# Fitting a nanobody to elongation factor 1-beta

A phenylalanine on a loop of the target meets side chains from the nanobody's framework and all three of its binding loops, CDR1, CDR2 and CDR3. Beside it lie strands of mixed hydrophobic and charged character and an acidic stretch of helix. The target is elongation factor 1-beta from an unclassified Candidatus Micrarchaeota archaeon.

Target sequence: MADVAITFKVLPQGIEEFESVKSEIAKMNPHSIGEEPIAFGFKAVRVTFVMGDEGGVDELEQKLGAITGVSSVDTVSVGRIN

Starting nanobody: QLQLVESGGGLVQPGGSLRLSCEASGSTVRIPLWAWYRQAPGKQRELVAWITRKGRSNYADSVKGRFTISRDNAKNTVYLQMNSLRPEDTAIYYCAAIYMEGGEFLTHWGKGTPVTVSS

Structure prediction before any mutation:
């Protein structure tokens, strides 16, 4: 059973890349995925993964950053799940 | 603390050019999204242009083809090249940085730099 929920906000390179970026993130089987409006029609992907507490947050962040069309990845929360 | 310092405004004749700069200082915060706004006397502040970290940009119809937004990520600086200036471009120009801090997207505004286009 997974012990940790990690939420990221992922910013695409441009407005037109948002849907493809969200689609690629969805393929990673997140616990939840959504969007957050920012400005000028720009949106970030808000995504939560659930994983064991043995580490791997940095690898997950790197995988997200490597997706074509991603501009930035920010870890916004990490919390235990009972 | 993020601080934004604008420069490059002034008085210019119609048809002239100005280059505005806005430098972020006080932190090495990444700024994914820069924008320029302007506000003429008695009018609402309006968006002029924006640019993403990787250089994608967009412009208001009123300035398209005359203004060019650019950025230098190493210097944390955004620029606005304004060519073929018209009297209706007269305004205070503001840079805006949209960035994440503490898990929230924040907008930080510059103090503004006045641009006057007049004979």
């Amino acid at each position: 059973m997974a012990d940790v929920a990690i939420t990221f906000k992922v910013l695409p390179q441009g407005i037109e890349e948002f849907e493809s970026v969200k689609s690629e993130i969805a393929k990673m089987n997140p616990h939840s995925i959504g969007e957050e409006p920012i400005a000028f029609g720009f949106k970030a992907v808000r995504v939560t993964f659930v994983m064991g507490d043995e580490g791997g947050v940095d690898e997950l962040e790197q995988k997200l950053g490597a997706i074509t069309g991603v501009s930035s990845v920010d870890t916004v929360s990490v919390g235990r799940i009972n | 603390q993020l601080q934004l310092v604008e420069s490059g405004g002034g008085l210019v004749q119609p048809g002239g050019s100005l280059r505005l700069s806005c430098e972020a200082s006080g932190s090495t915060v990444r700024i994914p999204l820069w924008a320029w706004y302007r506000q003429a006397p008695g009018k609402q502040r309006e968006l002029v242009a924006w640019i993403t970290r990787k250089g994608r940009s967009n412009y208001a119809d009123s300035v398209k083809g005359r203004f060019t937004i650019s950025r230098d990520n190493a210097k944390n600086t955004v620029y606005l090249q304004m060519n073929s200036l018209r009297p209706e471009d007269t305004a205070i120009y503001y840079c805006a940085a949209i960035y994440m801090e503490g898990g929230e997207f924040l907008t930080h505004w510059g103090k503004g730099t006045p641009v006057t286009v007049s004979s």

Every structure and binding change here is a computational prediction rather than a measurement. Each candidate is built on and compared with the reference, the best design so far.

## CDR3 against the target's strands

Adding F105L to the binder should make binding much weaker. In the starting design, CDR3's F105 rests against target residues E36, I38 and A44. Leucine is hydrophobic too, but may be too small to replace the ring. The candidate cannot be placed reliably on the target, so its contacts are unknown.

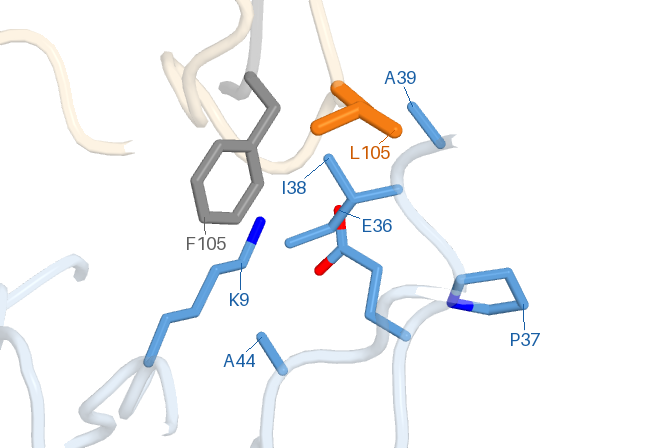
F105L overlaid on the earlier pose, with the old side chain gray, the new one orange and target residues, including E36, I38 and A44, blue. Here and below, any dashes link polar atoms that lie close in one sampled model; the text goes by what most predictions agree on, which may be fewer bonds.

The F105E variant's predicted affinity for the target drops sharply. Again, no trustworthy pose emerges. Glutamate removes the ring and would bring a negative charge near the target's E36, both plausible costs.

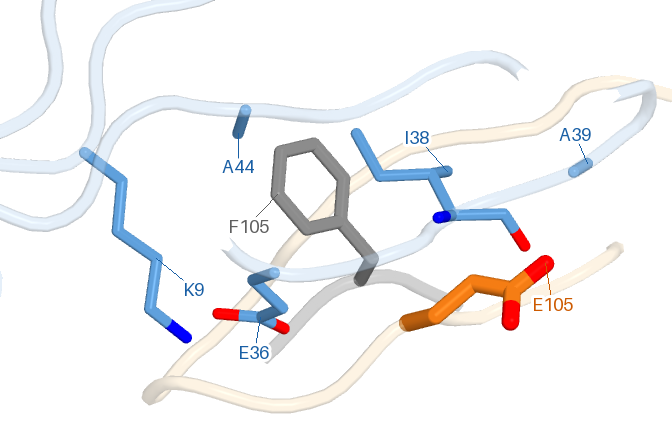
F105E overlaid on the earlier pose, near target K9, E36 and I38.

For R30H+W50R+F105M, the affinity forecast is a steep decline from the reference. The edits replace an arginine paired with target D74, a tryptophan lying against target I15, F40 and F42, and the binder's ring at 105. With the new pose uncertain, the blame cannot be divided. The starting design remains the reference.

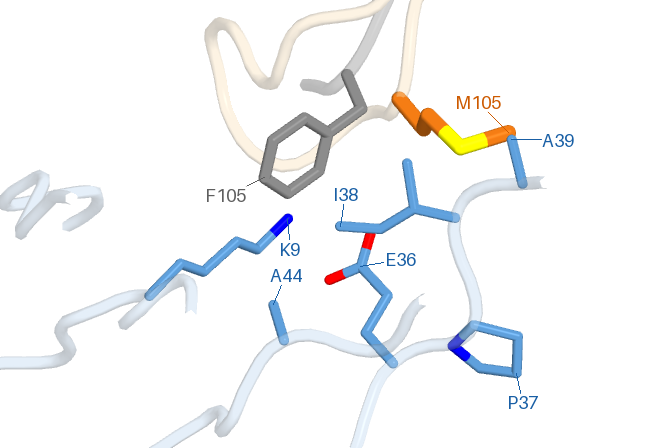
F105M overlaid on the earlier pose, near target E36, I38 and A44.

## CDR1 and CDR2 around target L11

The binder bearing P32D is predicted to outperform the reference. Like proline, aspartate at this CDR1 position touches target L11, although it brings a like charge close to target D74. Elsewhere, binder L33 reaches target L11, and binder E104 forms a salt bridge with target K9. Removing proline's backbone constraint may let the binder settle better. P32D is carried forward.

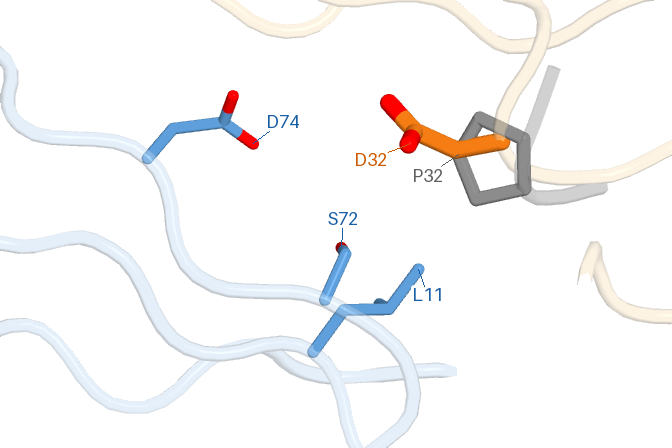
P32D beside target L11, S72 and D74.

The modelled grip of the L33I+T52R+R53Y variant loosens greatly. In CDR2, R52 hydrogen-bonds to target S71 and the backbone of P12 and Q13, while Y53 finds no lasting partner. However, binder position 33 loses target L11, binder L47 and W50 leave target F40, and W50 also leaves target I15. The long arginine may gain its bonds at the expense of nearby packing, though its effect is not isolated.

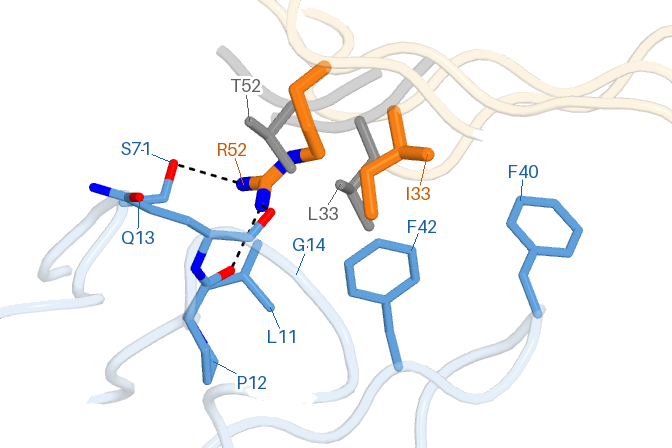
T52R and L33I with target L11, Q13, F42 and S71.

## CDR3 around target K9 and V76

Adding G103W should weaken binding considerably. The binder's G103 hydrogen-bonds through its backbone to target K9. Tryptophan keeps that bond and adds contact with target V76, but binder E104 loses its salt bridge and binder L33 slips off target L11. The bulky ring seems to disturb more than it contributes.

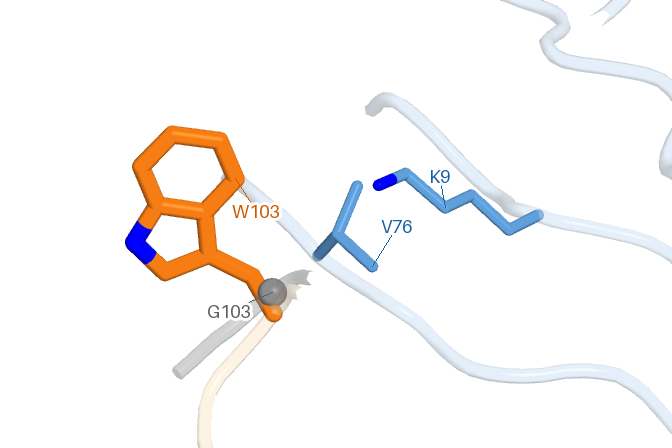
G103W with target K9 and V76.

The G103D variant's computed affinity decreases. Aspartate also keeps the backbone bond and reaches target V76, while binder L33 loses target L11, and binder L47 and W50 lose target F40. That even a small side chain costs something suggests the loop needs glycine's conformational freedom.

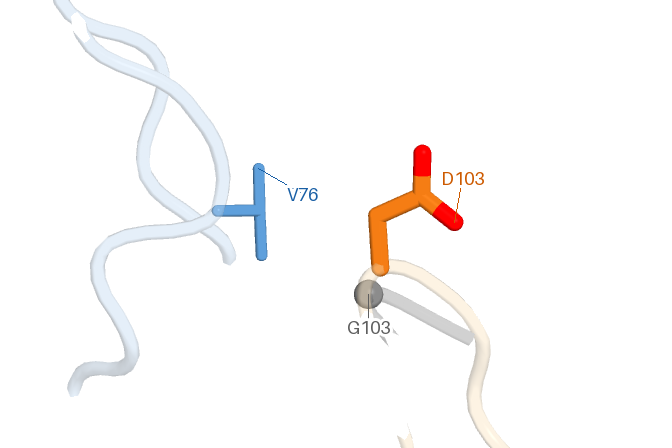
G103D beside target V76.

For F105Y, the affinity forecast is an improvement over the reference. Tyrosine lies against target K9, I38 and A44, just as phenylalanine does in the reference, and binder L33 loses target L11, so the contacts do not explain the gain. A ring tipped with a hydroxyl may suit a patch where hydrophobic and charged residues meet. F105Y joins P32D in the reference.

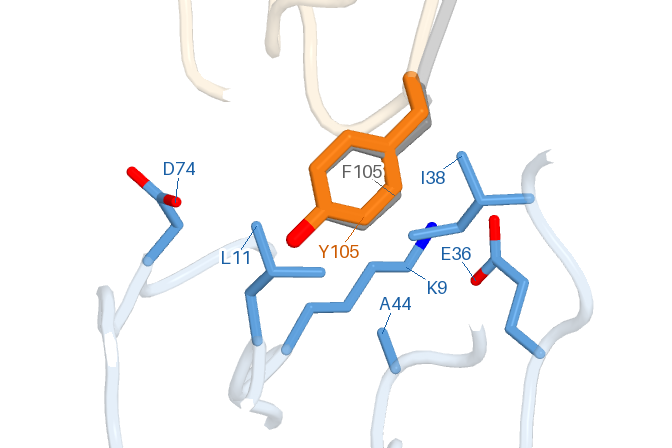
F105Y among target K9, E36, I38 and A44.

The binder bearing G103V is expected to fall far short of the reference. Valine retains the backbone bond and touches target V76, but binder L47 and W50 again part from target F40. Aromatic, acidic and branched replacements all fare worse than glycine, which supports a role for backbone shape.

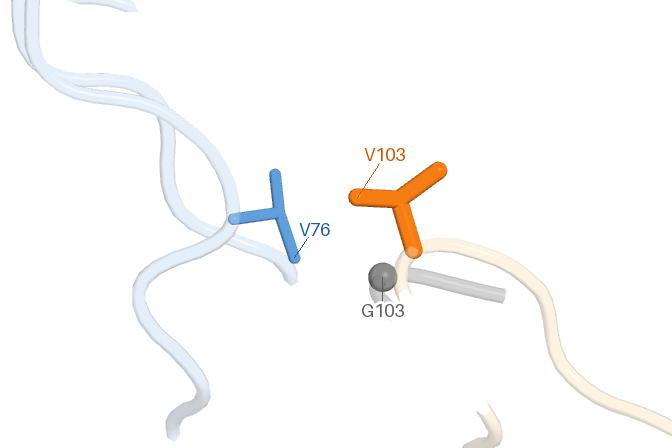
G103V beside target V76.

The predicted grip of the M100F variant loosens markedly. The binder's M100 lies across target K9, D74 and V76, whereas phenylalanine misses V76. Packing also shifts around target F40, which gains binder A96 and loses binder W50. A rigid ring probably follows this strand surface less well than a flexible chain.

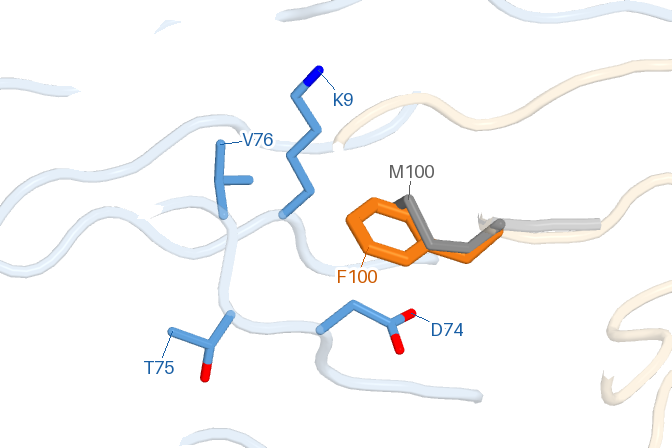
M100F with target K9, D74 and V76.

Adding I98V+M100L should leave binding about the same. Binder V98 keeps target F40 and adds I38, while L100 retains only target D74 of methionine's partners. A gain at one position may offset a loss at the other, or both edits may be neutral. The reference is unchanged.

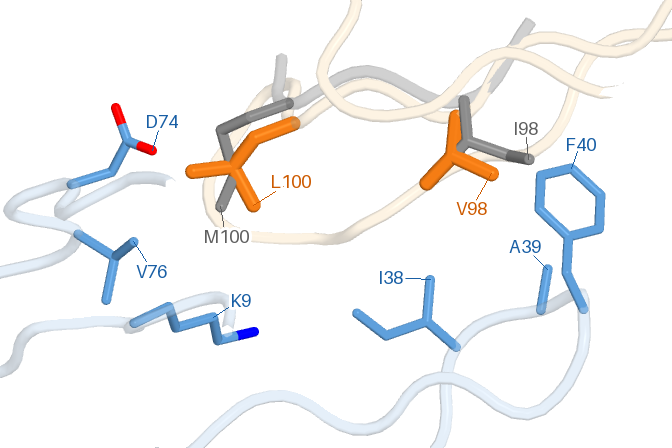
I98V+M100L with target I38, F40, D74 and V76.

## The hydrophobic patch at target F40 and F42

The L33I+I98V variant's predicted affinity increases. In the reference, binder L33 touches only target F42, but isoleucine reaches L11 and F40 as well. Binder V98 again adds target I38. Target F40 trades binder L47 and W50 for A96 and T107, so losing those earlier contacts is not always harmful. These side chains, both branched near the backbone, appear to fit the patch better, although neither earns the credit alone. Both edits are kept.

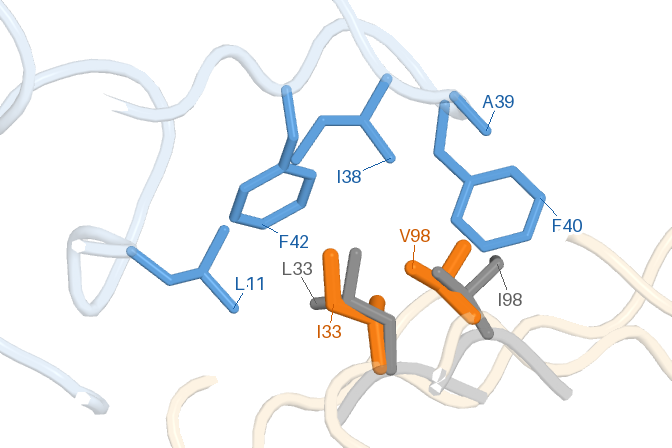
L33I+I98V with target L11, I38, F40 and F42.

For D32Y+I33L+A35I, the affinity forecast is a decline from the reference. Binder Y32 hydrogen-bonds to target D74, and I35 extends alanine's contact with target F40 to F42. Yet binder L33 retreats to target F42 alone, binder W50 loses target I15, and binder T52 loses both target F42 and its bond to the Q13 backbone. Extra bulk in CDR1 may displace CDR2.

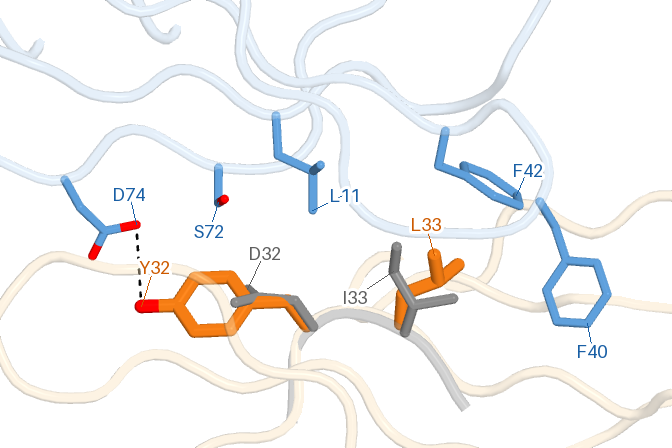
D32Y and I33L with target L11, F42, S72 and D74.

## The polar rim at target Q13 and S72

The binder bearing T52S+R53L+L106Q is predicted to do better than the reference. Serine keeps threonine's hydrogen bond to the backbone of target Q13 but gives up target F42. Binder position 53 only grazes target S71 and S72 before and after, and position 106 has no stable contact in either form. Binder D32 gains a hydrogen bond to target S72, while binder T107 leaves target F40. These small shifts offer no clear explanation. All three edits are carried forward.

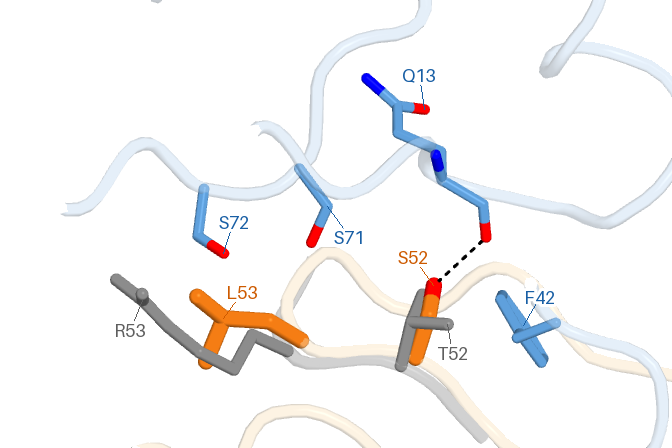
T52S and R53L with target Q13, F42, S71 and S72.

The modelled grip of the D32L variant neither tightens nor loosens appreciably. Leucine stays against target L11, shedding both the bond to target S72 and the repulsion from target D74, changes that may cancel. This fits the idea that P32D helps mainly by removing proline. The reference keeps D32.

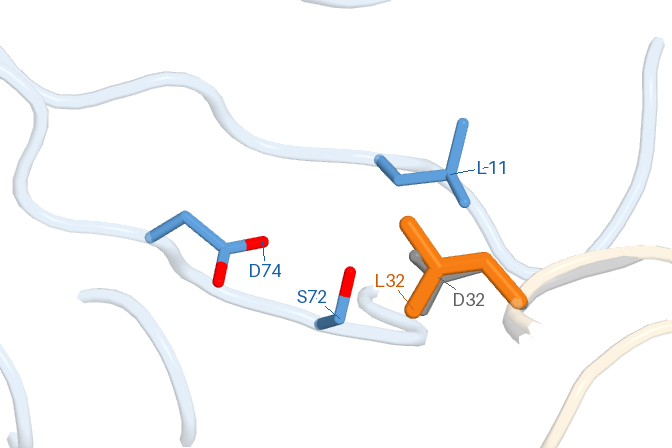
D32L beside target L11, S72 and D74.

## CDR2 against the target's helix

Adding W50G+R56Q+E104K should make binding far weaker. Glycine abandons tryptophan's contacts with target G14, I15 and F42. Glutamine still touches target Q13 but loses arginine's salt bridges to target E16 and E17, and lysine breaks glutamate's pairing with target K9. Any of these losses could matter.

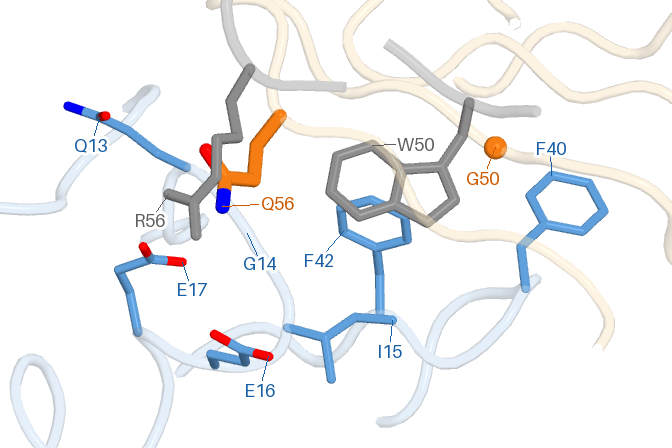
R56Q and W50G with target I15, E16, E17 and F42.

The W50I variant's expected affinity decreases. Isoleucine contacts target F40 and F42 but no longer reaches G14 and I15, and binder V98 loses target I38. Hydrophobicity alone seems insufficient: tryptophan's broad ring can span from the target's aromatic loop to its helix. The reference keeps W50.

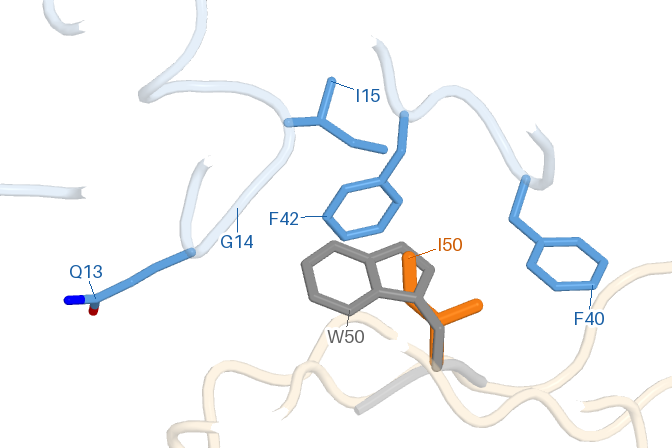
W50I with target G14, I15, F40 and F42.

## The whole interface

The best design of the series carries P32D+L33I+T52S+R53L+I98V+F105Y+L106Q. It is predicted to bind far better than the starting nanobody, and its interface is modelled with confidence.

Final sequence: QLQLVESGGGLVQPGGSLRLSCEASGSTVRIDIWAWYRQAPGKQRELVAWISLKGRSNYADSVKGRFTISRDNAKNTVYLQMNSLRPEDTAIYYCAAVYMEGGEYQTHWGKGTPVTVSS

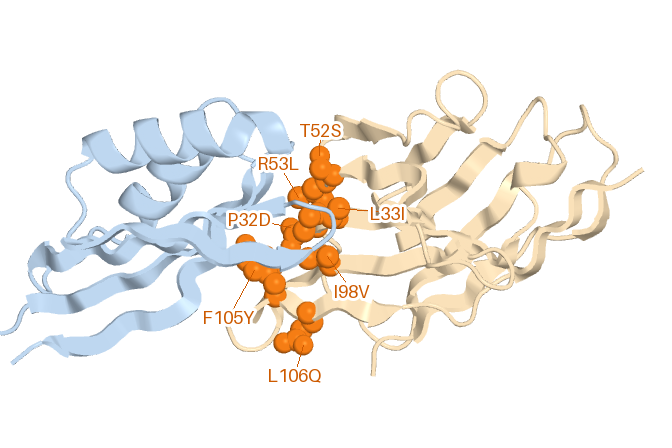
The final complex, with the target pale blue, the binder pale orange and side chains that differ from the start as orange spheres.

The predictions favor a binder that surrounds target F40 with compact hydrophobic side chains: I33 and V98, alongside A35, A96 and the framework's aromatic Y37. They favor broad rings nearby, with tryptophan at binder position 50 and an aromatic residue, preferably tyrosine, at 105. Along the target's strands, the binder's flexible M100 and G103 fit well. Binder position 32 accepts aspartate or leucine, and a small hydroxyl side chain at 52 holds the backbone of target Q13.

Complementary charges border this core. Binder R30 pairs with target D74, binder R56 with target E16 and E17, and binder E104 with target K9, although none of these pairings is tested alone.

The predictions argue against proline at binder position 32, shrinking 50, a phenyl ring at 100, replacing glycine at 103 and losing the ring at 105. A larger side chain often makes a new contact while disturbing others, so each edit is best judged across the whole interface.